A leucine sits on a helix of the target, a carrier domain-containing protein, with nonpolar neighbours to one side and a glutamate and a lysine to the other. Our binder, a 126-residue nanobody, is modelled across this patch. Every structure and binding outcome here comes from computation, and none from measurement.

Target sequence: MNKNNIKEKLQSVFVDVFDDEDLTISNSTNSDDIEEWDSLNHIALVLSIEKCFNIRFMTGEVQSLNDVGEMIKLLEEKTSINS

Starting nanobody: QVQLQESGGGLVQPGGSLRLSCAASGFTDDDLVDYWVRQAPEKGLEWVSTISDDGSRIYYKDSVKGRFTVSRDNAKNTLYLQMNSLKPEDAAQYYCAKLKITVDEEEVRVHIKFYRGQGTQVTVSS

A model of the two together, with the target as the first chain:
């Protein structure tokens, strides 16, 4: 998938996970920008992304997914890799 | 309906061990992710551990790695948390939780349902 399509889909996942229809993400968006982004919601977010994009993050990747730009880069790599 | 019941909490000395259990009933779906979370007095919920329904993916908060072990017995619908080398900072109300994540047919919207039990208290003091 290209980065714009990834960002649009990721925007929807963020809205649903944080239950905020007015939420908008940018490449610089991180956990400091969203008050509800705590350790519990972080794991919920990561698992929702896995299910929505039909991918799997490695154990070490889960804790490093701290901003949207890094998420988009990793998703681009994983969705371009053949199963 | 759906229910989660934690047990196994108690009072232990620093360095001690406890095994928490979480009995689940009424859940009909196979695609649920199990969590252990905890809450210390005047603090928010803190994620501790996650295990996938097939047990193939297990995650721990860094501060508990090597000391805590999550497992489950699907035949008994029971989730476990073995806590070793307990520290005062581990004292909290511990909850098991289940997360159901559903993606609609268009894969545009994600639906999230979070279930949590009543909790069991873990106290660590001399």
């Amino acid at each position: 998938m290209n980065k714009n399509n990834i960002k649009e889909k990721l925007q929807s996942v963020f809205v649903d996970v944080f239950d905020d229809e007015d939420l908008t993400i940018s490449n610089s968006t991180n956990s400091d920008d969203i008050e509800e982004w705590d350790s519990l919601n972080h794991i919920a977010l990561v698992l929702s992304i896995e299910k929505c994009f039909n991918i799997r993050f490695m154990t070490g990747e889960v804790q490093s997914l701290n901003d949207v730009g890094e998420m988009i880069k990793l998703l681009e790599e994983k969705t371009s890799i053949n199963s | 309906q759906v229910q989660l019941q934690e047990s196994g909490g108690g009072l232990v000395q620093p360095g001690g061990s406890l095994r928490l259990s979480c009995a689940a009933s009424g859940f009909t779906d196979d695609d649920l992710v199990d969590y252990w979370v905890r809450q210390a007095p005047e603090k928010g919920l803190e994620w501790v551990s996650t295990i996938s329904d097939d047990g193939s993916r297990i995650y721990y908060k860094d501060s508990v790695k090597g000391r805590f072990t999550v497992s489950r017995d699907n035949a008994k619908n029971t989730l476990y948390l073995q806590m070793n080398s307990l520290k005062p900072e581990d004292a909290a109300q511990y909850y098991c939780a289940k997360l159901k994540i559903t993606v609609d047919e268009e894969e545009v919207r994600v639906h999230i349902k979070f279930y949590r039990g009543q909790g069991t208290q873990v106290t660590v003091s001399s």

Numbering runs sequentially along each chain, without an antibody scheme, making that leucine the target's L47. Each candidate is built from the current lead, initially the starting nanobody, and compared with it. Swapped residues always belong to the binder, and the residues they touch to the target.

## Candidate 1: two arginines

Y35 in CDR1 rests on the target's L40, I43 and L47, and I112 in CDR3 on V17. What is your best estimate: does Y35R/I112R strengthen, weaken or preserve binding?

Prediction: Weakens it greatly, by this estimate. No reliable bound arrangement emerges. Both swaps bring charge to nonpolar surface, which is probably costly.

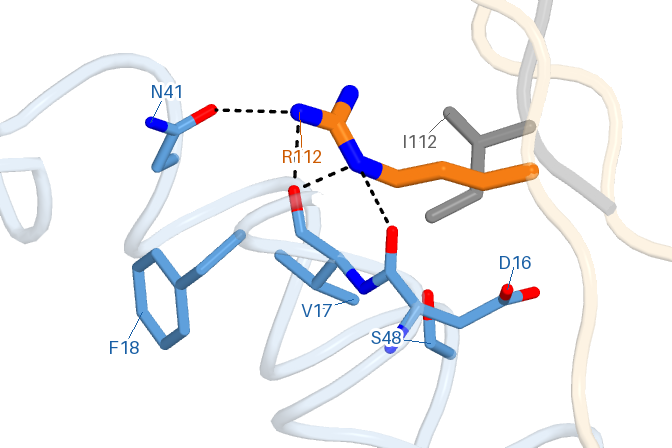
I112R, with the old side chain gray, the new one orange, and target residues including D16, V17 and F18 blue. Only one of the repeated predictions is pictured each time, with dashes for its possible hydrogen bonds; a bond that most other predictions lack is treated as absent in the text.

## Candidate 2: a hydroxyl and a charge

Y35 covers L40, I43 and L47, while R109 in CDR3 forms salt bridges with D16 and E21. Does Y35F/R109A give the target a stronger partner than the current lead?

Prediction: No, a roughly equivalent one, so the lead stays. F35 keeps L40, and A109 only grazes D16. The salt bridges seem to add little, perhaps because water competes for them.

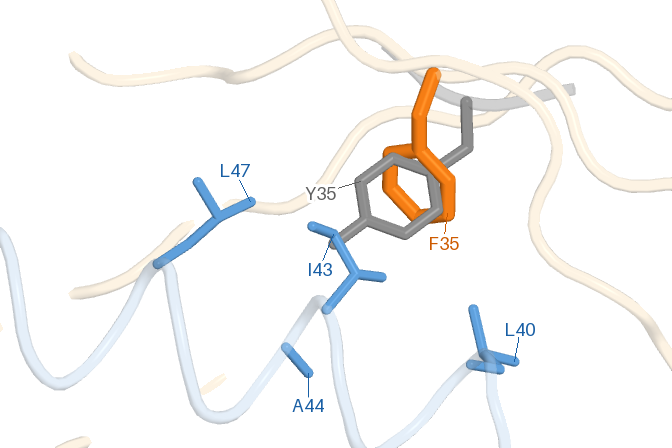
Y35F beside target L40, I43, A44 and L47.

## Candidate 3: two alanines

In CDR3, L99 touches A44, while I101 lies against L47, S48 and K51, with a backbone hydrogen bond to K51. Would L99A/I101A bind any differently?

Prediction: Yes, far more weakly. The nanobody finds no convincing placement, plausibly because alanine is too short to cover this stretch of helix.

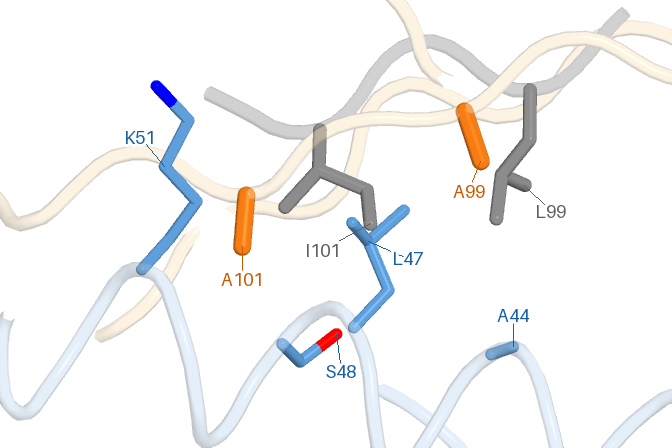
L99A/I101A with target A44, L47, S48 and K51.

## Candidate 4: valine and histidine

T50 in CDR2 just brushes I43, and F114 in CDR3 leans on L40. Is T50V/F114H an upgrade?

Prediction: Yes, an upgrade, and it becomes the current lead. V50 settles against I43, H114 only skims L40, N41 and A44, and binder D62 gains a backbone hydrogen bond to Q63. Trading threonine's hydroxyl for a methyl should suit the nonpolar I43, though either swap could be responsible.

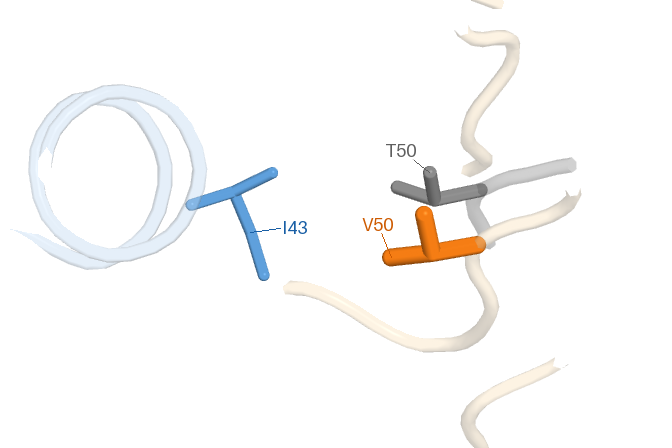
T50V next to target I43.

## Candidate 5: an amide and an indole

R109 pairs with D16 and E21, and I112 touches V17. Would you estimate that R109N/I112W strengthens, weakens or preserves binding?

Prediction: Weakens it. N109 loses the salt bridges, while W112 contacts V17 and A44 and hydrogen-bonds to the V17 backbone. Since removing R109 is tolerated in candidate 2, tryptophan's bulk is the likelier problem, despite its added contacts.

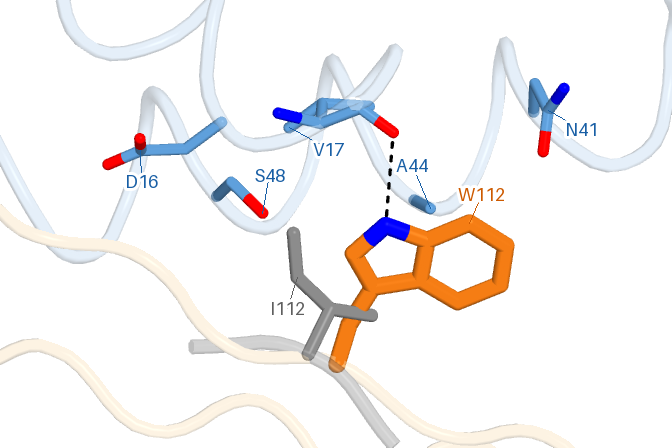
I112W among target D16, V17, N41, A44 and S48.

## Candidate 6: along CDR3

V103 sits against K51 and C52, and R109 bridges to D16 and E21. Could V103Y/R109N offer the target a stronger partner?

Prediction: No, an equivalent one, and neither swap is kept. Y103 has the same neighbours as valine, and N109 hardly reaches D16. With R109N tolerated here, the case against W112 grows.

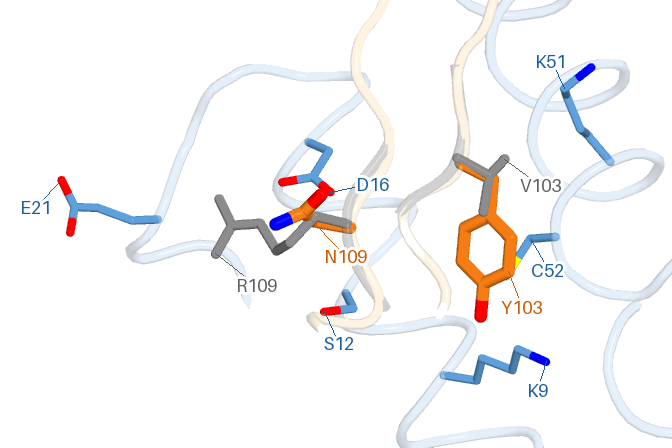
V103Y/R109N with target D16, E21, K51 and C52.

## Candidate 7: two aromatics

I101 meets L47, S48 and K51. V108 in CDR3 touches K9 and makes a backbone hydrogen bond to S12. Would I101Y/V108W change how the nanobody binds?

Prediction: Yes, it binds more weakly. W108 adds C52, but Y101 loses S48 and the hydrogen bond to K51, and binder D31 loses its salt bridge to K51. A flat ring may fit this helix less well than isoleucine.

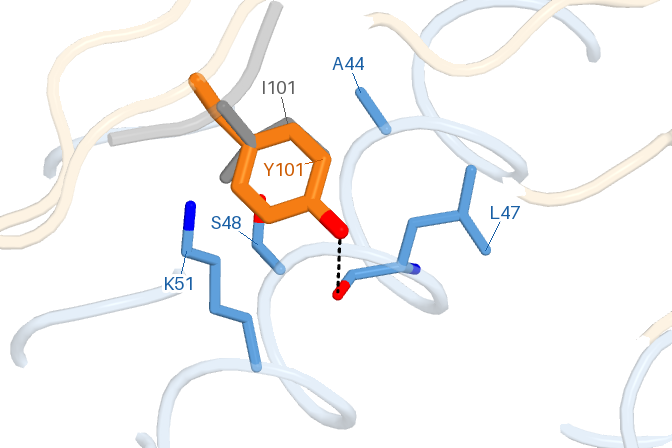
I101Y facing target A44, L47, S48 and K51.

## Candidate 8: asparagine and lysine

Y59 in CDR2 rests on T59 and V62 of the target and hydrogen-bonds to E50 and the F57 backbone. R109 pairs with D16 and E21. Is Y59N/R109K an upgrade?

Prediction: No, a downgrade. N59 makes only a hydrogen bond to target T59, K109 forms no salt bridge, and binder D62 and I101 lose backbone hydrogen bonds. Given the tolerance at 109, the missing tyrosine probably matters most.

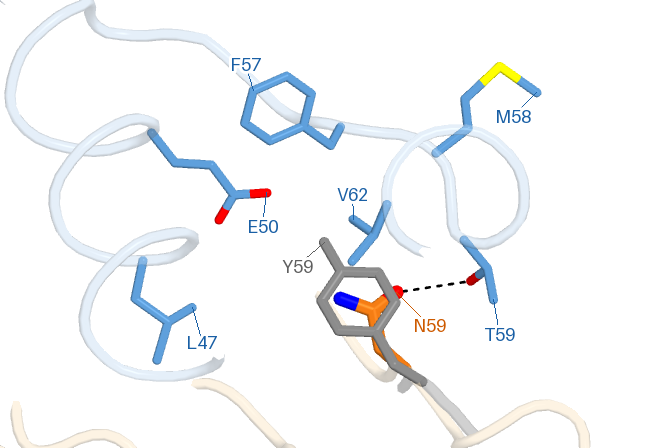
Y59N near target E50, F57, T59 and V62.

## Candidate 9: two valines

V33 in CDR1 touches L47, and V108 meets K9 and S12. By your estimate, does V33I/V108N strengthen, weaken or preserve binding?

Prediction: Strengthens it, and both swaps carry forward. I33 stays on L47, while N108 keeps K9 without the bond to S12. Isoleucine's extra carbon may sit more snugly on L47, but the contacts show no clear gain.

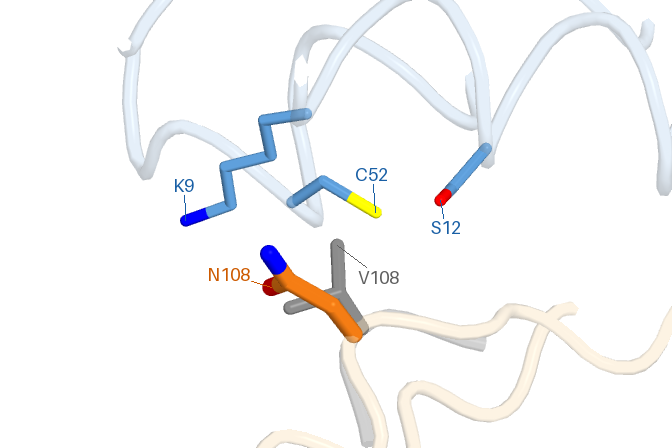
V108N with target K9, S12 and C52.

## Candidate 10: tryptophan and glutamine

R57 in CDR2 forms a salt bridge with E50 but also lies against the like-charged R56. V103 touches K51 and C52. Does R57W/V103Q make a stronger partner?

Prediction: No, a comparable one, and the lead is unchanged. W57 covers L47 and R56, and Q103 keeps valine's neighbours. New packing and relief from repulsion may offset the lost salt bridge.

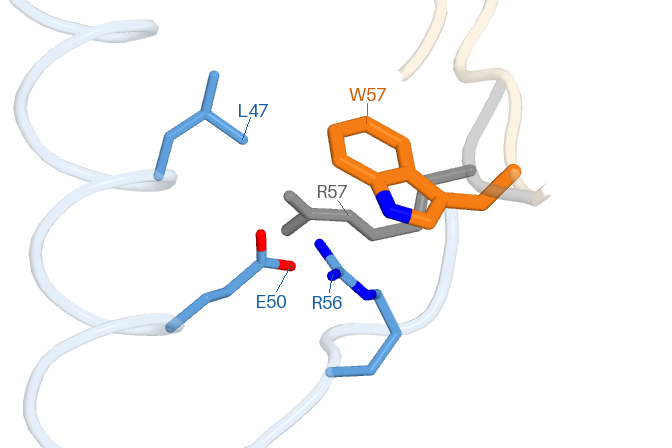
R57W beside target L47, E50 and R56.

## Candidate 11: positions 57 and 110

R57 meets E50 and R56. V110 in CDR3 touches D16 and C52, with a backbone hydrogen bond to D16. Would R57Q/V110W bind differently from the current lead?

Prediction: Yes, more weakly. Q57 gives up E50, while W110 spreads onto V13, S48 and K51. Binder D53 and D54 gain salt bridges, but binder D31 and I101 lose their bonds to K51, and V103 leaves C52. The large ring may displace its neighbours.

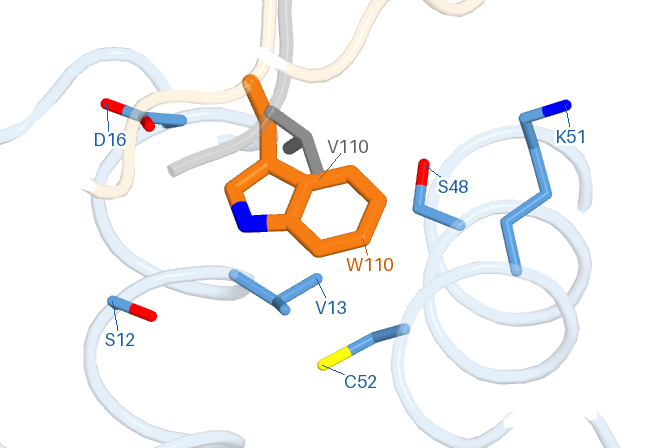
V110W among target V13, D16, S48, K51 and C52.

## Candidate 12: two reversions

I33 lies on L47, and V50 on I43. Is I33V/V50T an upgrade?

Prediction: No, a downgrade. Both residues keep their partners, though binder W47 loses V62 and binder D62 stops leaning on Q63. This suggests that at least one of I33 and V50 contributes, probably through fuller nonpolar packing.

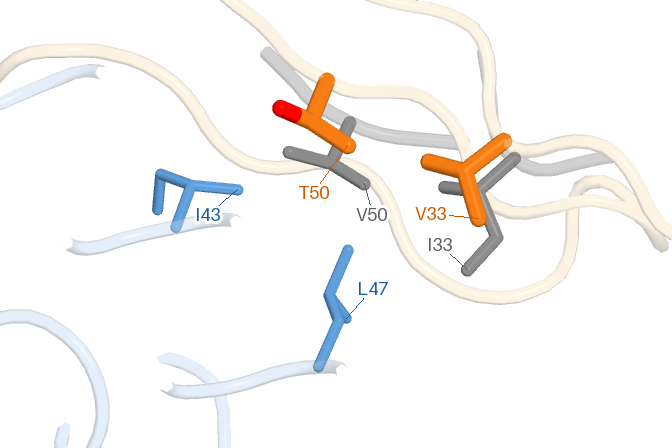
I33V/V50T with target I43 and L47.

## Candidate 13: positions 99 and 101

L99 rests on A44, and I101 on L47, S48 and K51. Do you expect L99N/I101F to strengthen, weaken or preserve binding?

Prediction: Weakens it severely, leaving no trustworthy model of the complex. A polar amide beside A44, a rigid ring at 101, or both may spoil the fit.

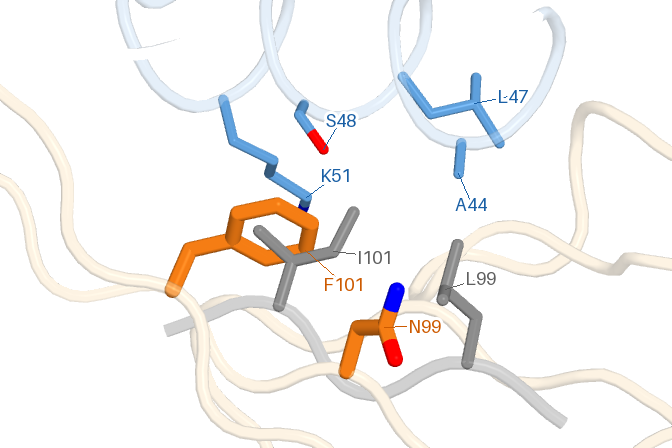
L99N/I101F facing target A44, L47, S48 and K51.

## Candidate 14: an acid and an isomer

D53 in CDR2 has no lasting contact with the target, and I112 touches V17. Does D53E/I112L give the target a stronger partner?

Prediction: Yes, a stronger partner, which becomes the current lead. E53 still has no steady contact, L112 stays on V17, and binder V50 now reaches L47. Leucine's different branching may help the nanobody settle, although an indirect effect of E53 remains possible.

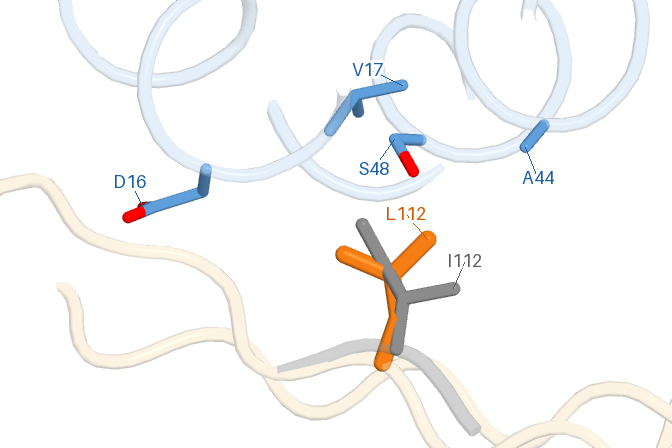
I112L near target D16, V17, A44 and S48.

## Candidate 15: valine and arginine

I33 touches L47. Y59 now covers the target's L47, E50, T59 and V62, retaining its hydrogen bonds. Would I33V/Y59R bind any differently?

Prediction: Yes, more weakly. R59 forms a salt bridge with E50 and keeps V62, but binder positions 50 and 59 both leave L47, and V33 scarcely reaches it. The new charge pair apparently cannot repay uncovering that leucine.

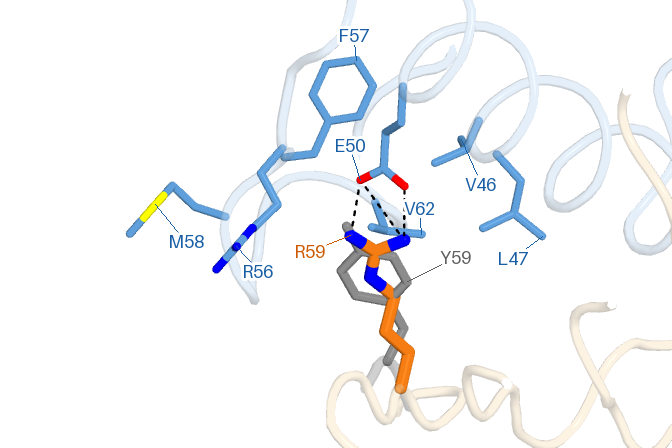
Y59R with target L47, E50, R56 and V62.

## Candidate 16: arginine and glutamine

Y59 and I101 share L47, the former also meeting E50 and V62, the latter S48 and K51. Is Y59R/I101Q an upgrade?

Prediction: No, a steep downgrade, with no dependable bound structure. Putting two strongly polar side chains around L47 probably removes too much hydrophobic contact.

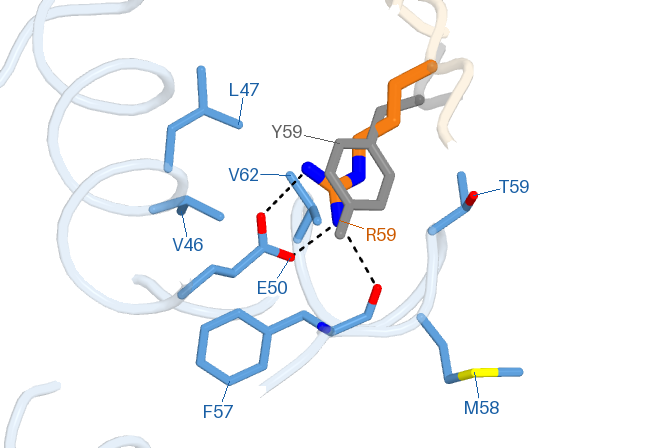
Y59R among target L47, E50, F57, T59 and V62.

## Candidate 17: tryptophan and threonine

I101 spans L47, S48 and K51, and N108 now makes a backbone hydrogen bond to S12. What is your estimate: does I101W/N108T strengthen, weaken or preserve binding?

Prediction: Weakens it greatly. T108 touches K9 without the S12 bond, and W101, like tyrosine earlier, keeps L47 and K51 but misses S48. A shape mismatch seems likely, though these modest changes hardly explain so large a drop.

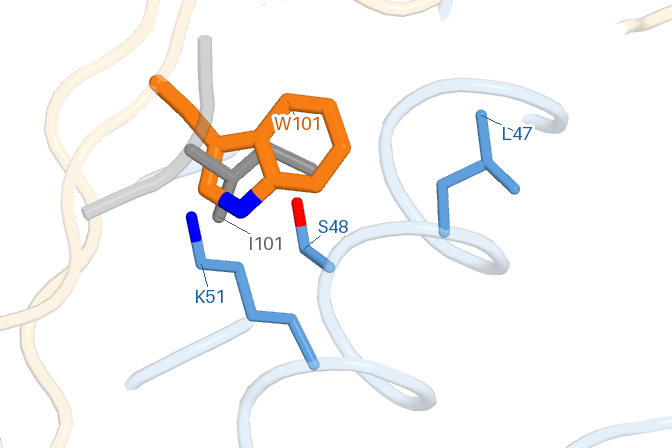
I101W beside target L47, S48 and K51.

## Candidate 18: valine and methionine

I33 rests on L47, and L112 on V17. Does I33V/L112M make a stronger partner than the current lead?

Prediction: No, a weaker one. Both contacts persist, but binder Y59 loses L47. A shorter side chain at 33 or methionine's flexibility could loosen the fit.

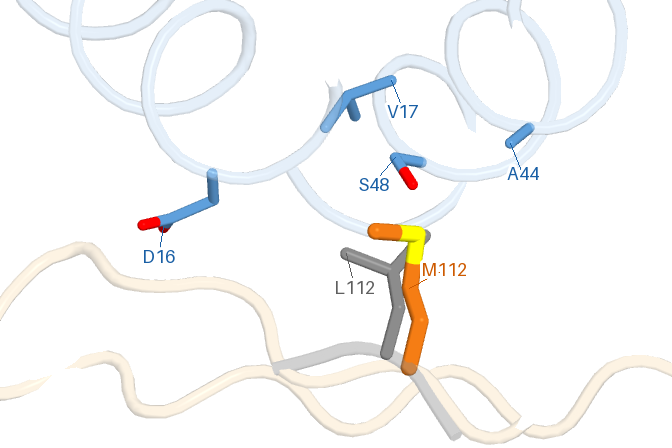
L112M near target D16, V17, A44 and S48.

## What the target wants

The best design is candidate 14, carrying V33I/T50V/D53E/V108N/I112L/F114H. It is predicted to bind far better than the start, with a confidently modelled interface.

Final nanobody: QVQLQESGGGLVQPGGSLRLSCAASGFTDDDLIDYWVRQAPEKGLEWVSVISEDGSRIYYKDSVKGRFTVSRDNAKNTLYLQMNSLKPEDAAQYYCAKLKITVDEEENRVHLKHYRGQGTQVTVSS

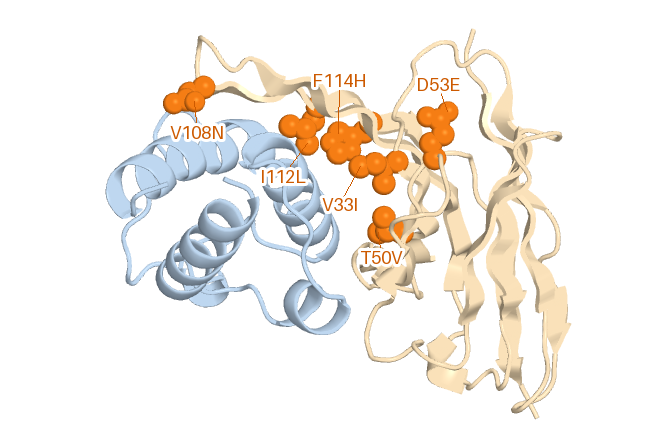
The final complex, with the target pale blue, the binder pale orange and side chains that differ from the start as orange spheres.

The predictions favor close nonpolar cover over the target's L40, I43, A44 and especially L47. That means branched aliphatic side chains at binder I33, V50, L99 and I101, supported by framework V37, L45 and W47. They also favor tyrosine at binder 59, which both packs and hydrogen-bonds, and leucine at 112 against target V17. Because the swaps come in pairs, each individual preference is an inference.

Binder positions 57, 103 and 109 look more permissive, and the salt bridges at 57 and 109 appear dispensable in some combinations. The predictions disfavor charged or polar replacements on the nonpolar patches, trimming 99 and 101 to alanine, aromatic rings at 101, and tryptophan at 110 or 112. On this target they favor small adjustments of aliphatic shape over added bulk.